Substitutions in a minibinder against an HTH lysR-type domain-containing protein

The target is an HTH lysR-type domain-containing protein from Enterobacteriaceae: MTTSRLHSLDIRLLRAFAVVAEENNISRAAQRLFISQPPLTRHIRHLEAQLGVTLFQRHSKGLILTDAGREVLEMIQPLLVLQNARWRH

The starting minibinder is: HEEEEEEDDDDDDDEDEGEEGEEEEYRRYKRNAKSLLKVLTELAIYLIEQLIEEAADGDDPEEVLEAILEILKTLDKIKERLLKRLQQQ

Predicted starting complex, target first:
Amino acid sequence: MTTSRLHSLDIRLLRAFAVVAEENNISRAAQRLFISQPPLTRHIRHLEAQLGVTLFQRHSKGLILTDAGREVLEMIQPLLVLQNARWRH
Amino acid sequence: HEEEEEEDDDDDDDEDEGEEGEEEEYRRYKRNAKSLLKVLTELAIYLIEQLIEEAADGDDPEEVLEAILEILKTLDKIKERLLKRLQQQ
């Protein structure tokens, strides 16, 4: 599987996903990412469509990760850590 | 105890109910675990491809290799977790 769908996957979408997972809240995540909430929601939906899995589920007090979401988050951490250490600051 | 768990059964969506809830739940879990592992494997390949591109751009190859190995270890841990749950039922 050459993953032409995943080839168009944007690392920035993975970072946005990780921030939403940390905040459990779309509005706070959008503030950290310096974007508004509607595009962030679309980024998450786009990532879910590209992976073919649901990453978050609604809870009475906000968003929580699904089982798939937790596994995806764990998988992407080594890449995000390396990029944060080398390119952001 | 490593058996092929692929089943081509087309009548599992009938859910005439009754007392098949536990067996149906187990079949659904098994199907979902296979699907999730496949998606995570595809994601791991994508992440490794991105990391290899970073190494080609002159990044420190030791850090890139460590990140790749961590991704592979994470995938292996997830596989073990899923297999253990299937054995415990």
């Amino acid at each position: 599987m050459t993953t032409s769908r995943l080839h168009s996957l944007d690392i920035r979408l993975l970072r946005a996903f990780a921030v939403v997972a940390e905040e459990n809240n779309i509005s706070r995540a959008a503030q950290r990412l310096f974007i508004s909430q509607p595009p962030l929601t679309r980024h998450i939906r786009h990532l879910e469509a590209q992976l073919g899995v649901t990453l978050f589920q609604r809870h009475s007090k906000g968003l929580i990760l699904t089982d798939a979401g937790r596994e995806v988050l764990e998988m992407i951490q080594p890449l995000l850590v390396l990029q944060n250490a080398r390119w952001r600051h | 105890h490593e058996e092929e768990e692929e089943e081509d059964d087309d009548d599992d969506d009938d859910e005439d109910e009754g007392e098949e809830g536990e067996e149906e739940e187990y079949r659904r879990y098994k199907r979902n675990a296979k699907s999730l592992l496949k998606v995570l494997t595809e994601l791991a390949i994508y992440l490794i491809e991105q990391l290899i591109e970073e190494a080609a751009d002159g990044d420190d190859p030791e850090e890139v290799l460590e990140a790749i190995l961590e991704i592979l270890k994470t995938l292996d841990k997830i596989k073990e977790r899923l297999l253990k749950r299937l054995q415990q039922q």

Every structure and binding outcome here comes from computation rather than experiment.

Does a mutant carrying V39S, L51Q and E54R bind at least as well as its parent, the starting design? No, it is predicted to fall short. S39 still meets target L51 and adds a hydrogen bond to its backbone, but binder Q51 gives up the leucine's packing on target L79. R54 trades a hydrogen bond to target Q83 for a position near target R86, where like charges probably repel. The binder also shifts and loses other contacts, so no single substitution can be blamed.

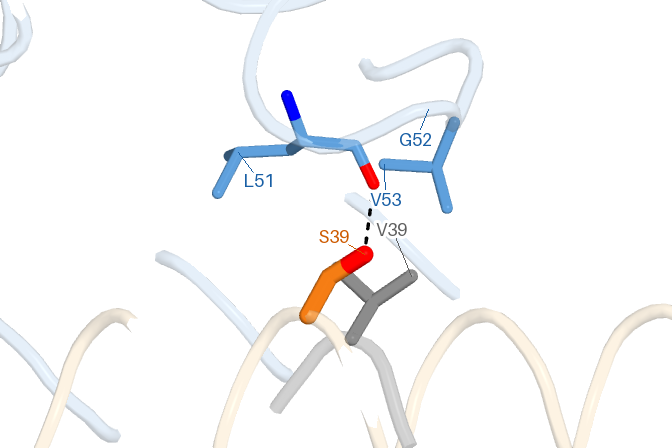
V39S beside target L51, G52 and V53, with the old side chain gray, the new one orange and target residues blue. The close-ups each come from a single predicted structure, whose polar contacts are dashed; the description keeps to bonds found in a majority of the models.

Does A67Y undermine what the parent does well? Yes, predicted binding is far worse. In the parent, A67 on helix 3 sits against target P78, whereas the mutant cannot be placed reliably on the target. A tyrosine ring probably needs more room than this close approach allows.

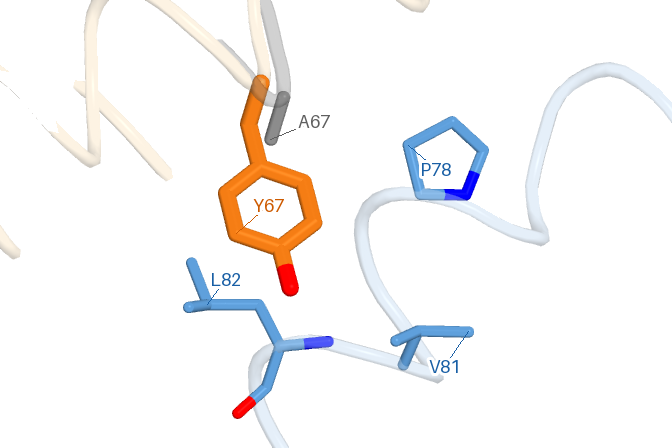
A67Y laid onto the parent's pose, near target P78, V81 and L82.

Does Y46L improve the fit at the interface? No, predicted binding is about the same, and the parent stays. Y46 on helix 2 rests against target L6, L9 and I11 and hydrogen-bonds to the L9 backbone, while leucine only grazes target H7 and L9. The contacts do not explain why this loss costs so little.

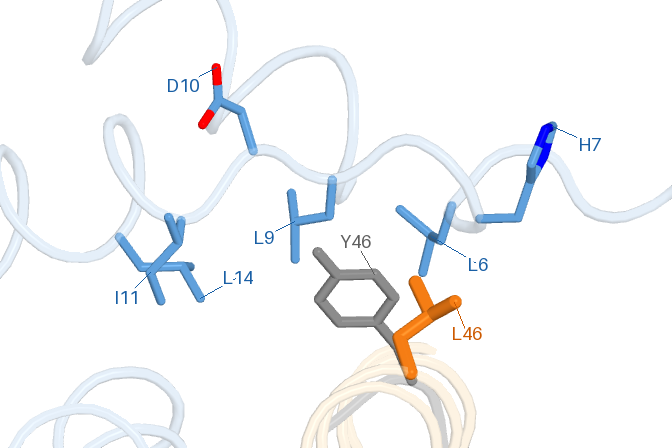
Y46L among target L6, H7, L9 and I11.

If E42M is introduced, is binding predicted to drop? No, it stays about level, and the substitution is not kept. The glutamate hardly reaches target L6, while methionine packs against it. A nonpolar side chain suits a leucine neighbor, but this contact appears to add little.

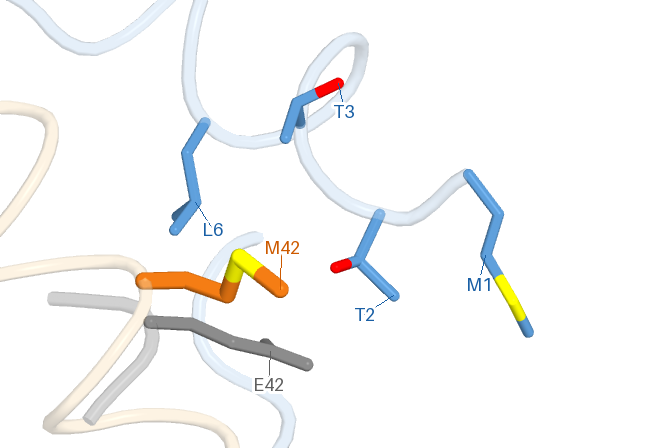
E42M near target M1, T2, T3 and L6.

Could L43F, E54M and E70Y together strengthen binding? No, they are predicted to weaken it. L43 contacts target V72, and the larger F43 also reaches target L6, L14, L51, M75 and I76. M54 exchanges the hydrogen bond to target Q83 for packing on L82, and Y70 stays against target P78. Meanwhile binder L40 loses target V72 and binder I78 loses target M75, suggesting that the added bulk displaces existing contacts.

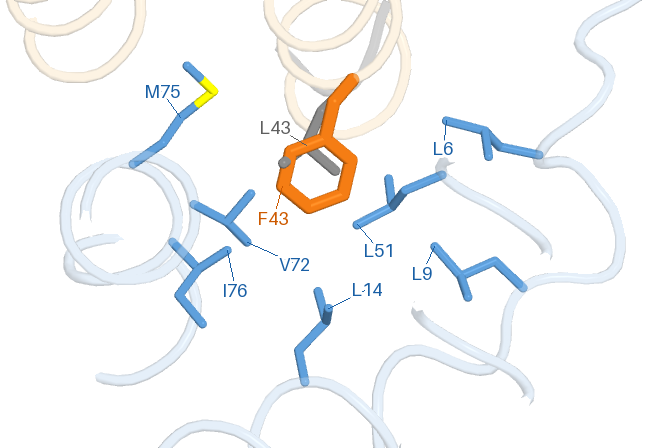
L43F surrounded by target L6, L14, L51, V72, M75 and I76.

Does the mutant with L36Y, Y46M and T74L clear the bar set by the parent? No, it is predicted to fall far short. Y36 keeps target A68 and adds V53 and E71, and L74 meets target E74 and M75 as the threonine does. M46 retains target L6 and L9 but loses I11 and the backbone hydrogen bond. The binder shifts, and its K77 loses a salt bridge to target E74. Since Y46L is tolerated, the larger residues at 36 and 74 are plausible causes, though neither is tested alone.

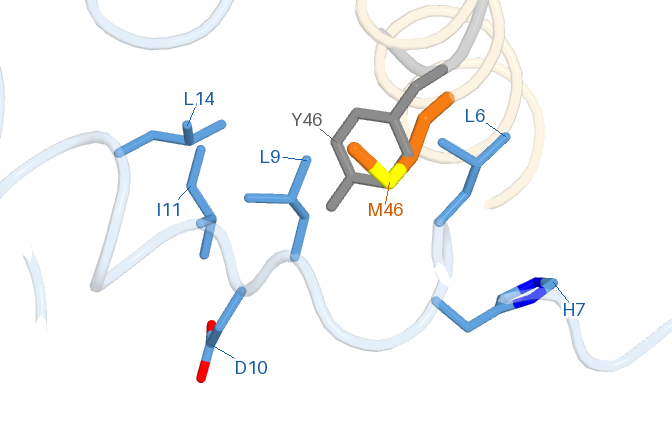
Y46M beside target L6, L9 and I11.

Does Y46W undermine the parent's hold on the target? No, it is predicted to build on it, and this mutant becomes the parent. Tryptophan gives up the hydrogen bond to the target L9 backbone, but keeps packing against target L6, L9 and I11 and extends to D10 and L14. Covering this largely nonpolar patch with a broader ring seems to be worth more than the hydrogen bond.

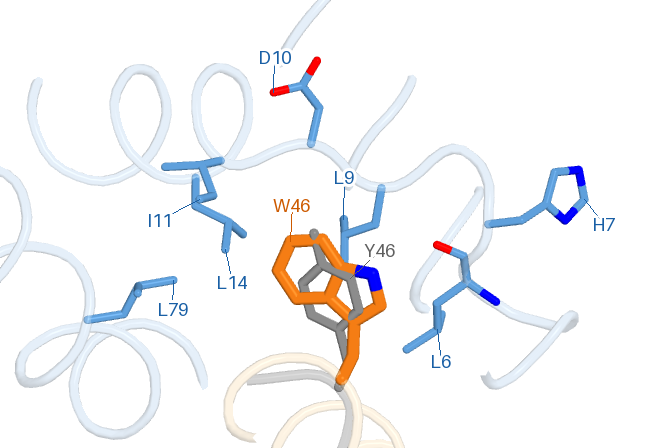
Y46W with target L6, L9, D10, I11 and L14.

Do L43Q, E49P and L75K improve complementarity? No, predicted binding worsens greatly, and no dependable complex emerges. In the parent, L43 lightly touches a nonpolar group that includes target V72, M75 and I76, L75 lies against target M75, and E49 only brushes target T2 and T3. Glutamine and lysine probably suit those greasy surroundings poorly, and proline may distort helix 2, but these effects cannot be separated.

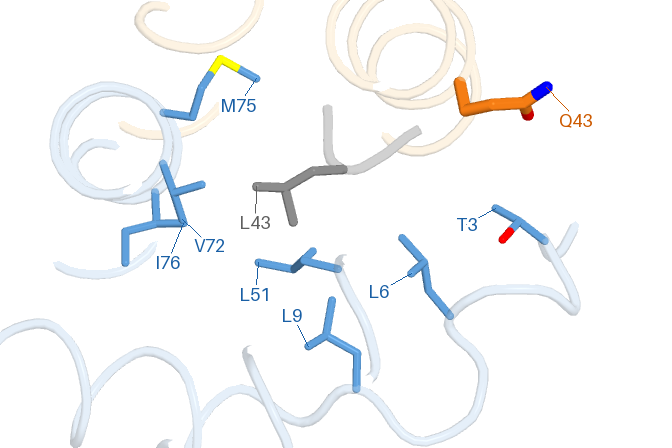
L43Q laid onto the parent's pose, among target L6, L9, L51, V72, M75 and I76.

Suppose I78E is introduced: is binding predicted to drop? Yes, sharply. I78 packs against target E71 and M75, and the mutant finds no convincing placement. Glutamate removes a nonpolar contact and would bring negative charge near target E71 and E74, so repulsion is a likely cause.

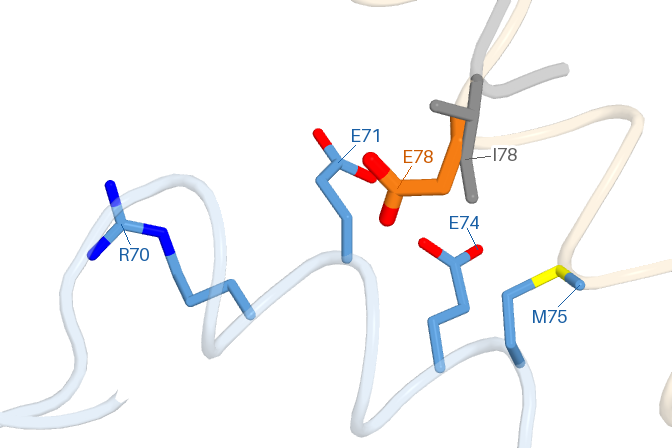
I78E laid onto the parent's pose, near target R70, E71, E74 and M75.

Could L47W, Q50I and D59W boost affinity? No, they are predicted to reduce it greatly. L47 lies against target M75, I76 and L79, whereas W47 keeps only L79 of these and reaches target I11. I50 loses the glutamine's faint contacts, and W59 still touches target R86 but cannot form the aspartate's salt bridge. Despite new contacts elsewhere, binder W46 loses target L9, D10 and L14, perhaps because the adjacent tryptophans compete for space.

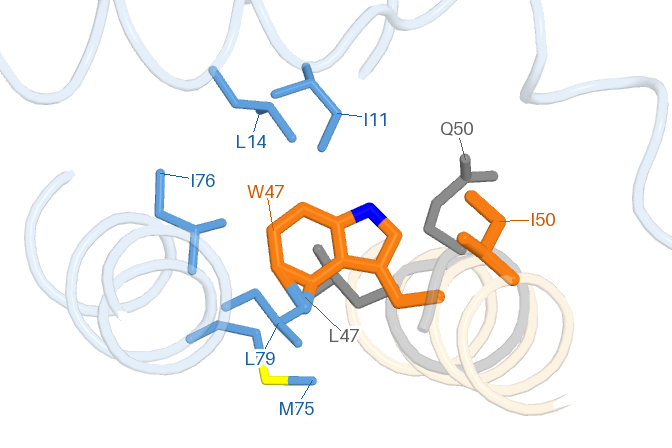
L47W and Q50I with target I11, L14, M75, I76 and L79.

Does a mutant with A44Q, L47K and R85P at least match the parent? No, it is predicted to fall far below it, with no reliable bound arrangement. In the parent, A44 only skims target M75 and R85 skims target D67, while L47 packs against target M75, I76 and L79. Lysine would put a charge on that nonpolar surface, and proline could disturb helix 3, though no one cause is isolated.

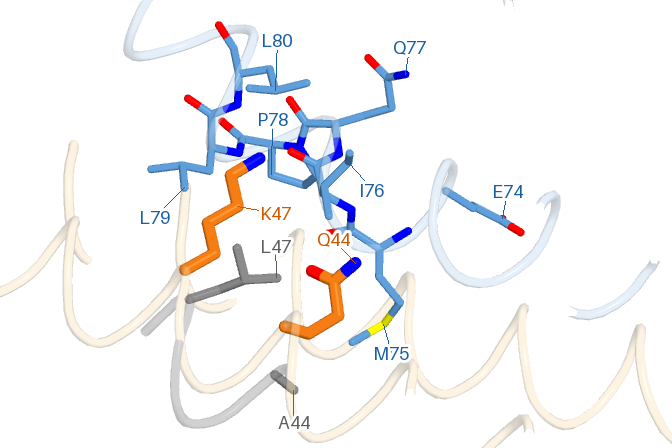
L47K and A44Q laid onto the parent's pose, near target M75, I76 and L79.

Do E5H, L36P and L51Y undermine the parent's interface? Yes, predicted binding is far worse, and the mutant's position on the target is uncertain. E5 has no lasting target contact in the parent, but L36 meets target A68 and binder L51 meets target L79. A proline within helix 2 or a bulky ring at 51 could each be responsible.

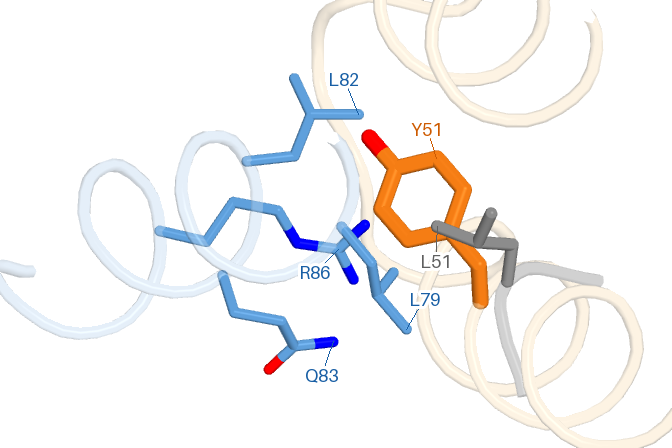
L51Y near target L79, L82, Q83 and R86.

Do N32D, E54G and I78T make a better match to the target? Yes, predicted binding improves, and all three pass into the new parent. Position 32 makes no steady contact before or after, and G54 gives up a hydrogen bond to target Q83 and a salt bridge to R86. T78 loses target M75 but stays against E71 and now hydrogen-bonds to it, while binder L43 settles onto target M75. A neutral hydroxyl plausibly suits this acidic neighborhood where glutamate does not, although the gain belongs to the three together.

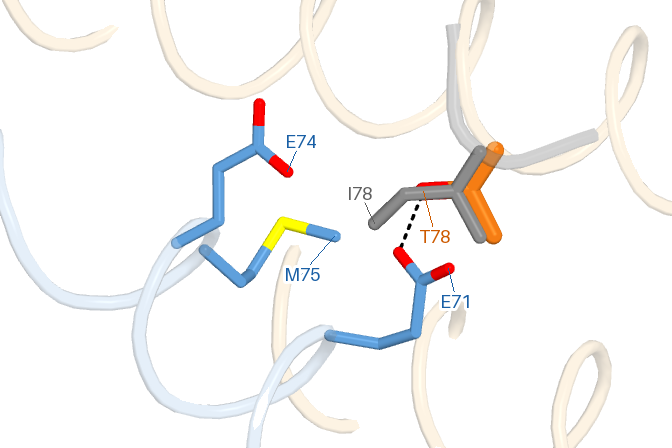
I78T beside target E71, E74 and M75.

With W46F, A67L and T74S in place, is binding predicted to drop? Yes, it is. F46 keeps target L9 and I11 but loses L6, D10 and L14. L67 adds target L82 to its contact with P78, and S74 retains only a light touch on target E74 and M75. Some contacts form elsewhere, but binder D59, E63 and E70 lose their packing on target R86, L82 and P78. The smaller ring may cover too little, and leucine may wedge helix 3 away.

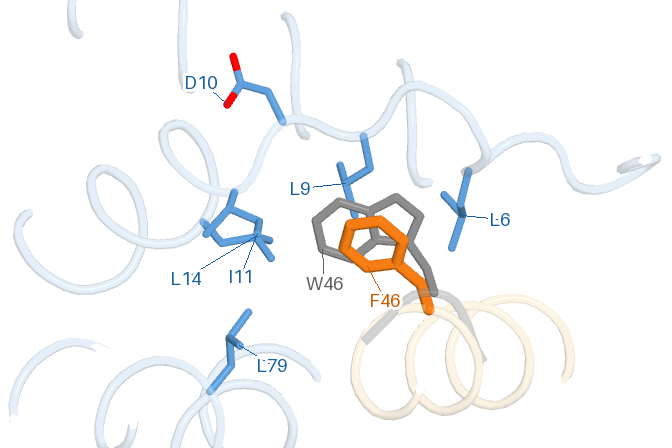
W46F among target L6, L9, D10, I11 and L14.

Could E20T, E25Q and E42D tighten binding? No, it is expected to stay about level, so the parent is unchanged. Positions 20 and 25 have no steady contact with the target in either form, and D42, like the glutamate, only grazes target R5 and L6.

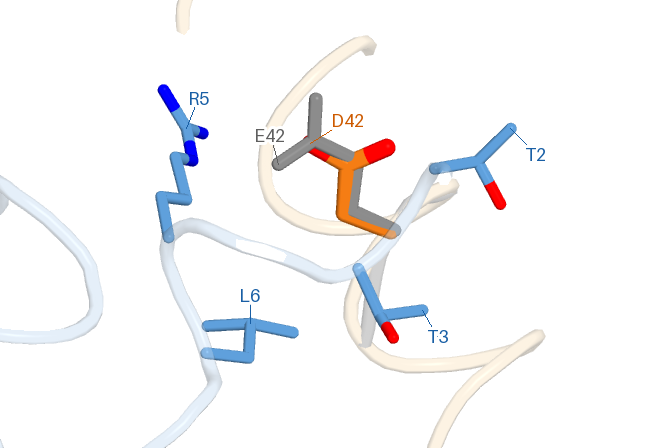
E42D near target T2, T3, R5 and L6.

Is the mutant with V39R, L40A and T74A at least as good as the parent? Yes, it is predicted to surpass it and takes its place. R39 keeps the valine's contact with target L51. A40 gives up packing on target E71, V72 and M75, barely reaching the last, and A74 keeps target M75 but loses E74. The binder shifts: its L43 leaves target V72, D32 meets target V53 and hydrogen-bonds to the T54 backbone, and S35 hydrogen-bonds to the backbone of target G52. The smaller side chains may let helix 2 settle against this target loop.

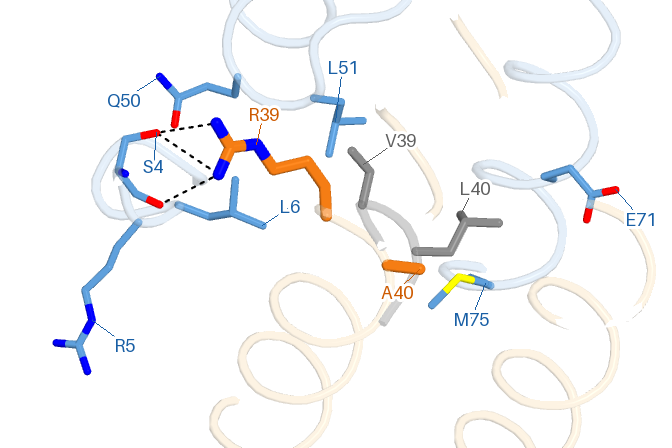
V39R and L40A with target Q50, L51, E71 and M75.

Do E6Q, E7M and R39K erode what the parent has? No, the mutant is predicted to keep pace, and it is not carried forward. Positions 6 and 7 on helix 1 make no steady target contact either way. K39 lies against target L51 as arginine does, suggesting that either long, basic side chain serves.

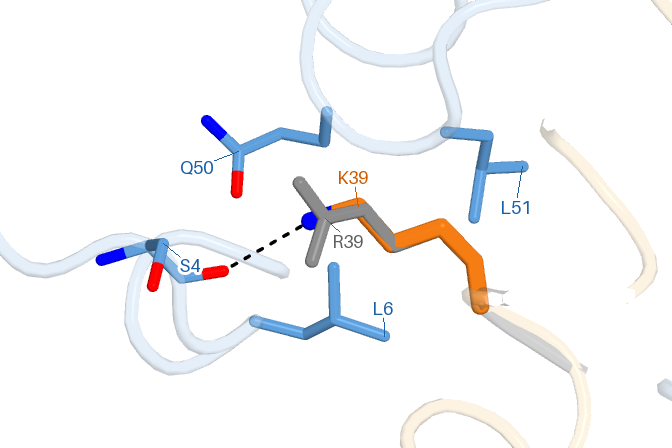
R39K beside target S4, L6, Q50 and L51.

Do E42D, I71V and K77R improve complementarity? Yes, modelled binding improves, and this mutant becomes the parent. D42 stays against target L6 and V71 against target P78, although binder L36 loses target A68. Where K77 has no steady contact in the parent, R77 forms a salt bridge with target E74. That pairing is a plausible source of the gain, since E42D also appears in an earlier mutant that stays level, but K77R is not tested alone.

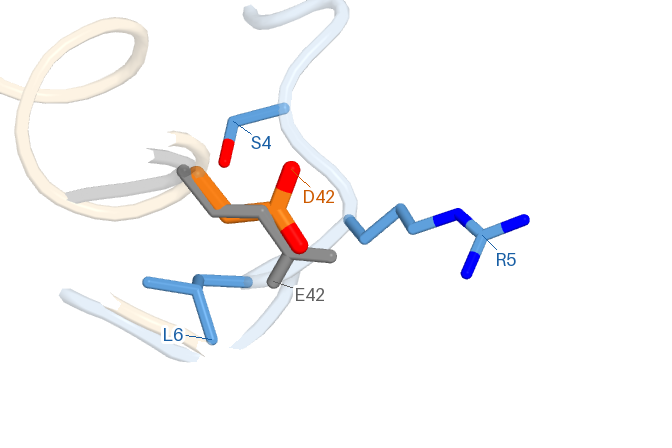
E42D beside target S4, R5 and L6.

If L43V, D60Y and E63I are introduced, is binding predicted to drop? Yes, by a wide margin. V43 keeps target M75 and adds L6, and position 60 has no steady contact either way. I63 barely reaches target L82, against which the glutamate packs, and binder A67 loses target P78. Beta-branched valine and isoleucine may suit these helical sites poorly, but the contacts alone do not explain so large a fall.

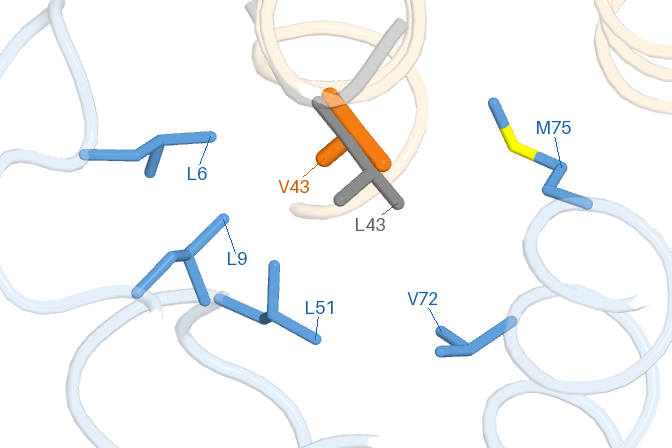
L43V among target L6, L9, L51, V72 and M75.

The best design overall carries N32D, V39R, L40A, E42D, Y46W, E54G, I71V, T74A, K77R and I78T, and is predicted to bind far better than the start. Its sequence is: HEEEEEEDDDDDDDEDEGEEGEEEEYRRYKRDAKSLLKRATDLAIWLIEQLIEGAADGDDPEEVLEAILEVLKALDRTKERLLKRLQQQ

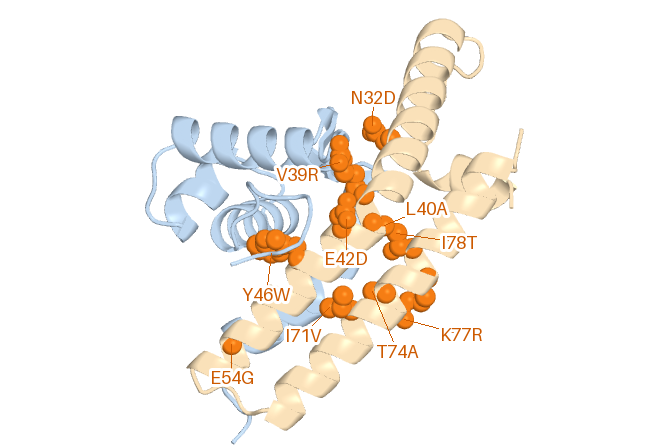
The final complex, with the target pale blue, the binder pale orange and side chains that differ from the start as orange spheres.

The predictions favor a binder that covers target M75, I76, P78 and L79 with modest nonpolar side chains from helices 2 and 3: leucines at 43, 47, 51 and 75, alanine at 67 and valine at 71. They favor tryptophan at 46, against target L9, D10 and L14, the only improvement traced to a single substitution. Alanines at 40 and 74, introduced with R39, accompany a pose in which binder D32, S35 and R39 hydrogen-bond to the target backbone between Q50 and T54.

Around this center, the predictions favor partners for the target's charges. Binder R77, R81 and R85 pair with the acidic group of target D67, E71 and E74, binder T78 hydrogen-bonds to target E71, and binder D59 pairs with target R86. They disfavor tyrosine at 67 and negative charge at 78. Less certainly, because these come in combinations, they also disfavor polar or aromatic replacements for the central leucines, positive charge near target R86, and proline within the two contacting helices.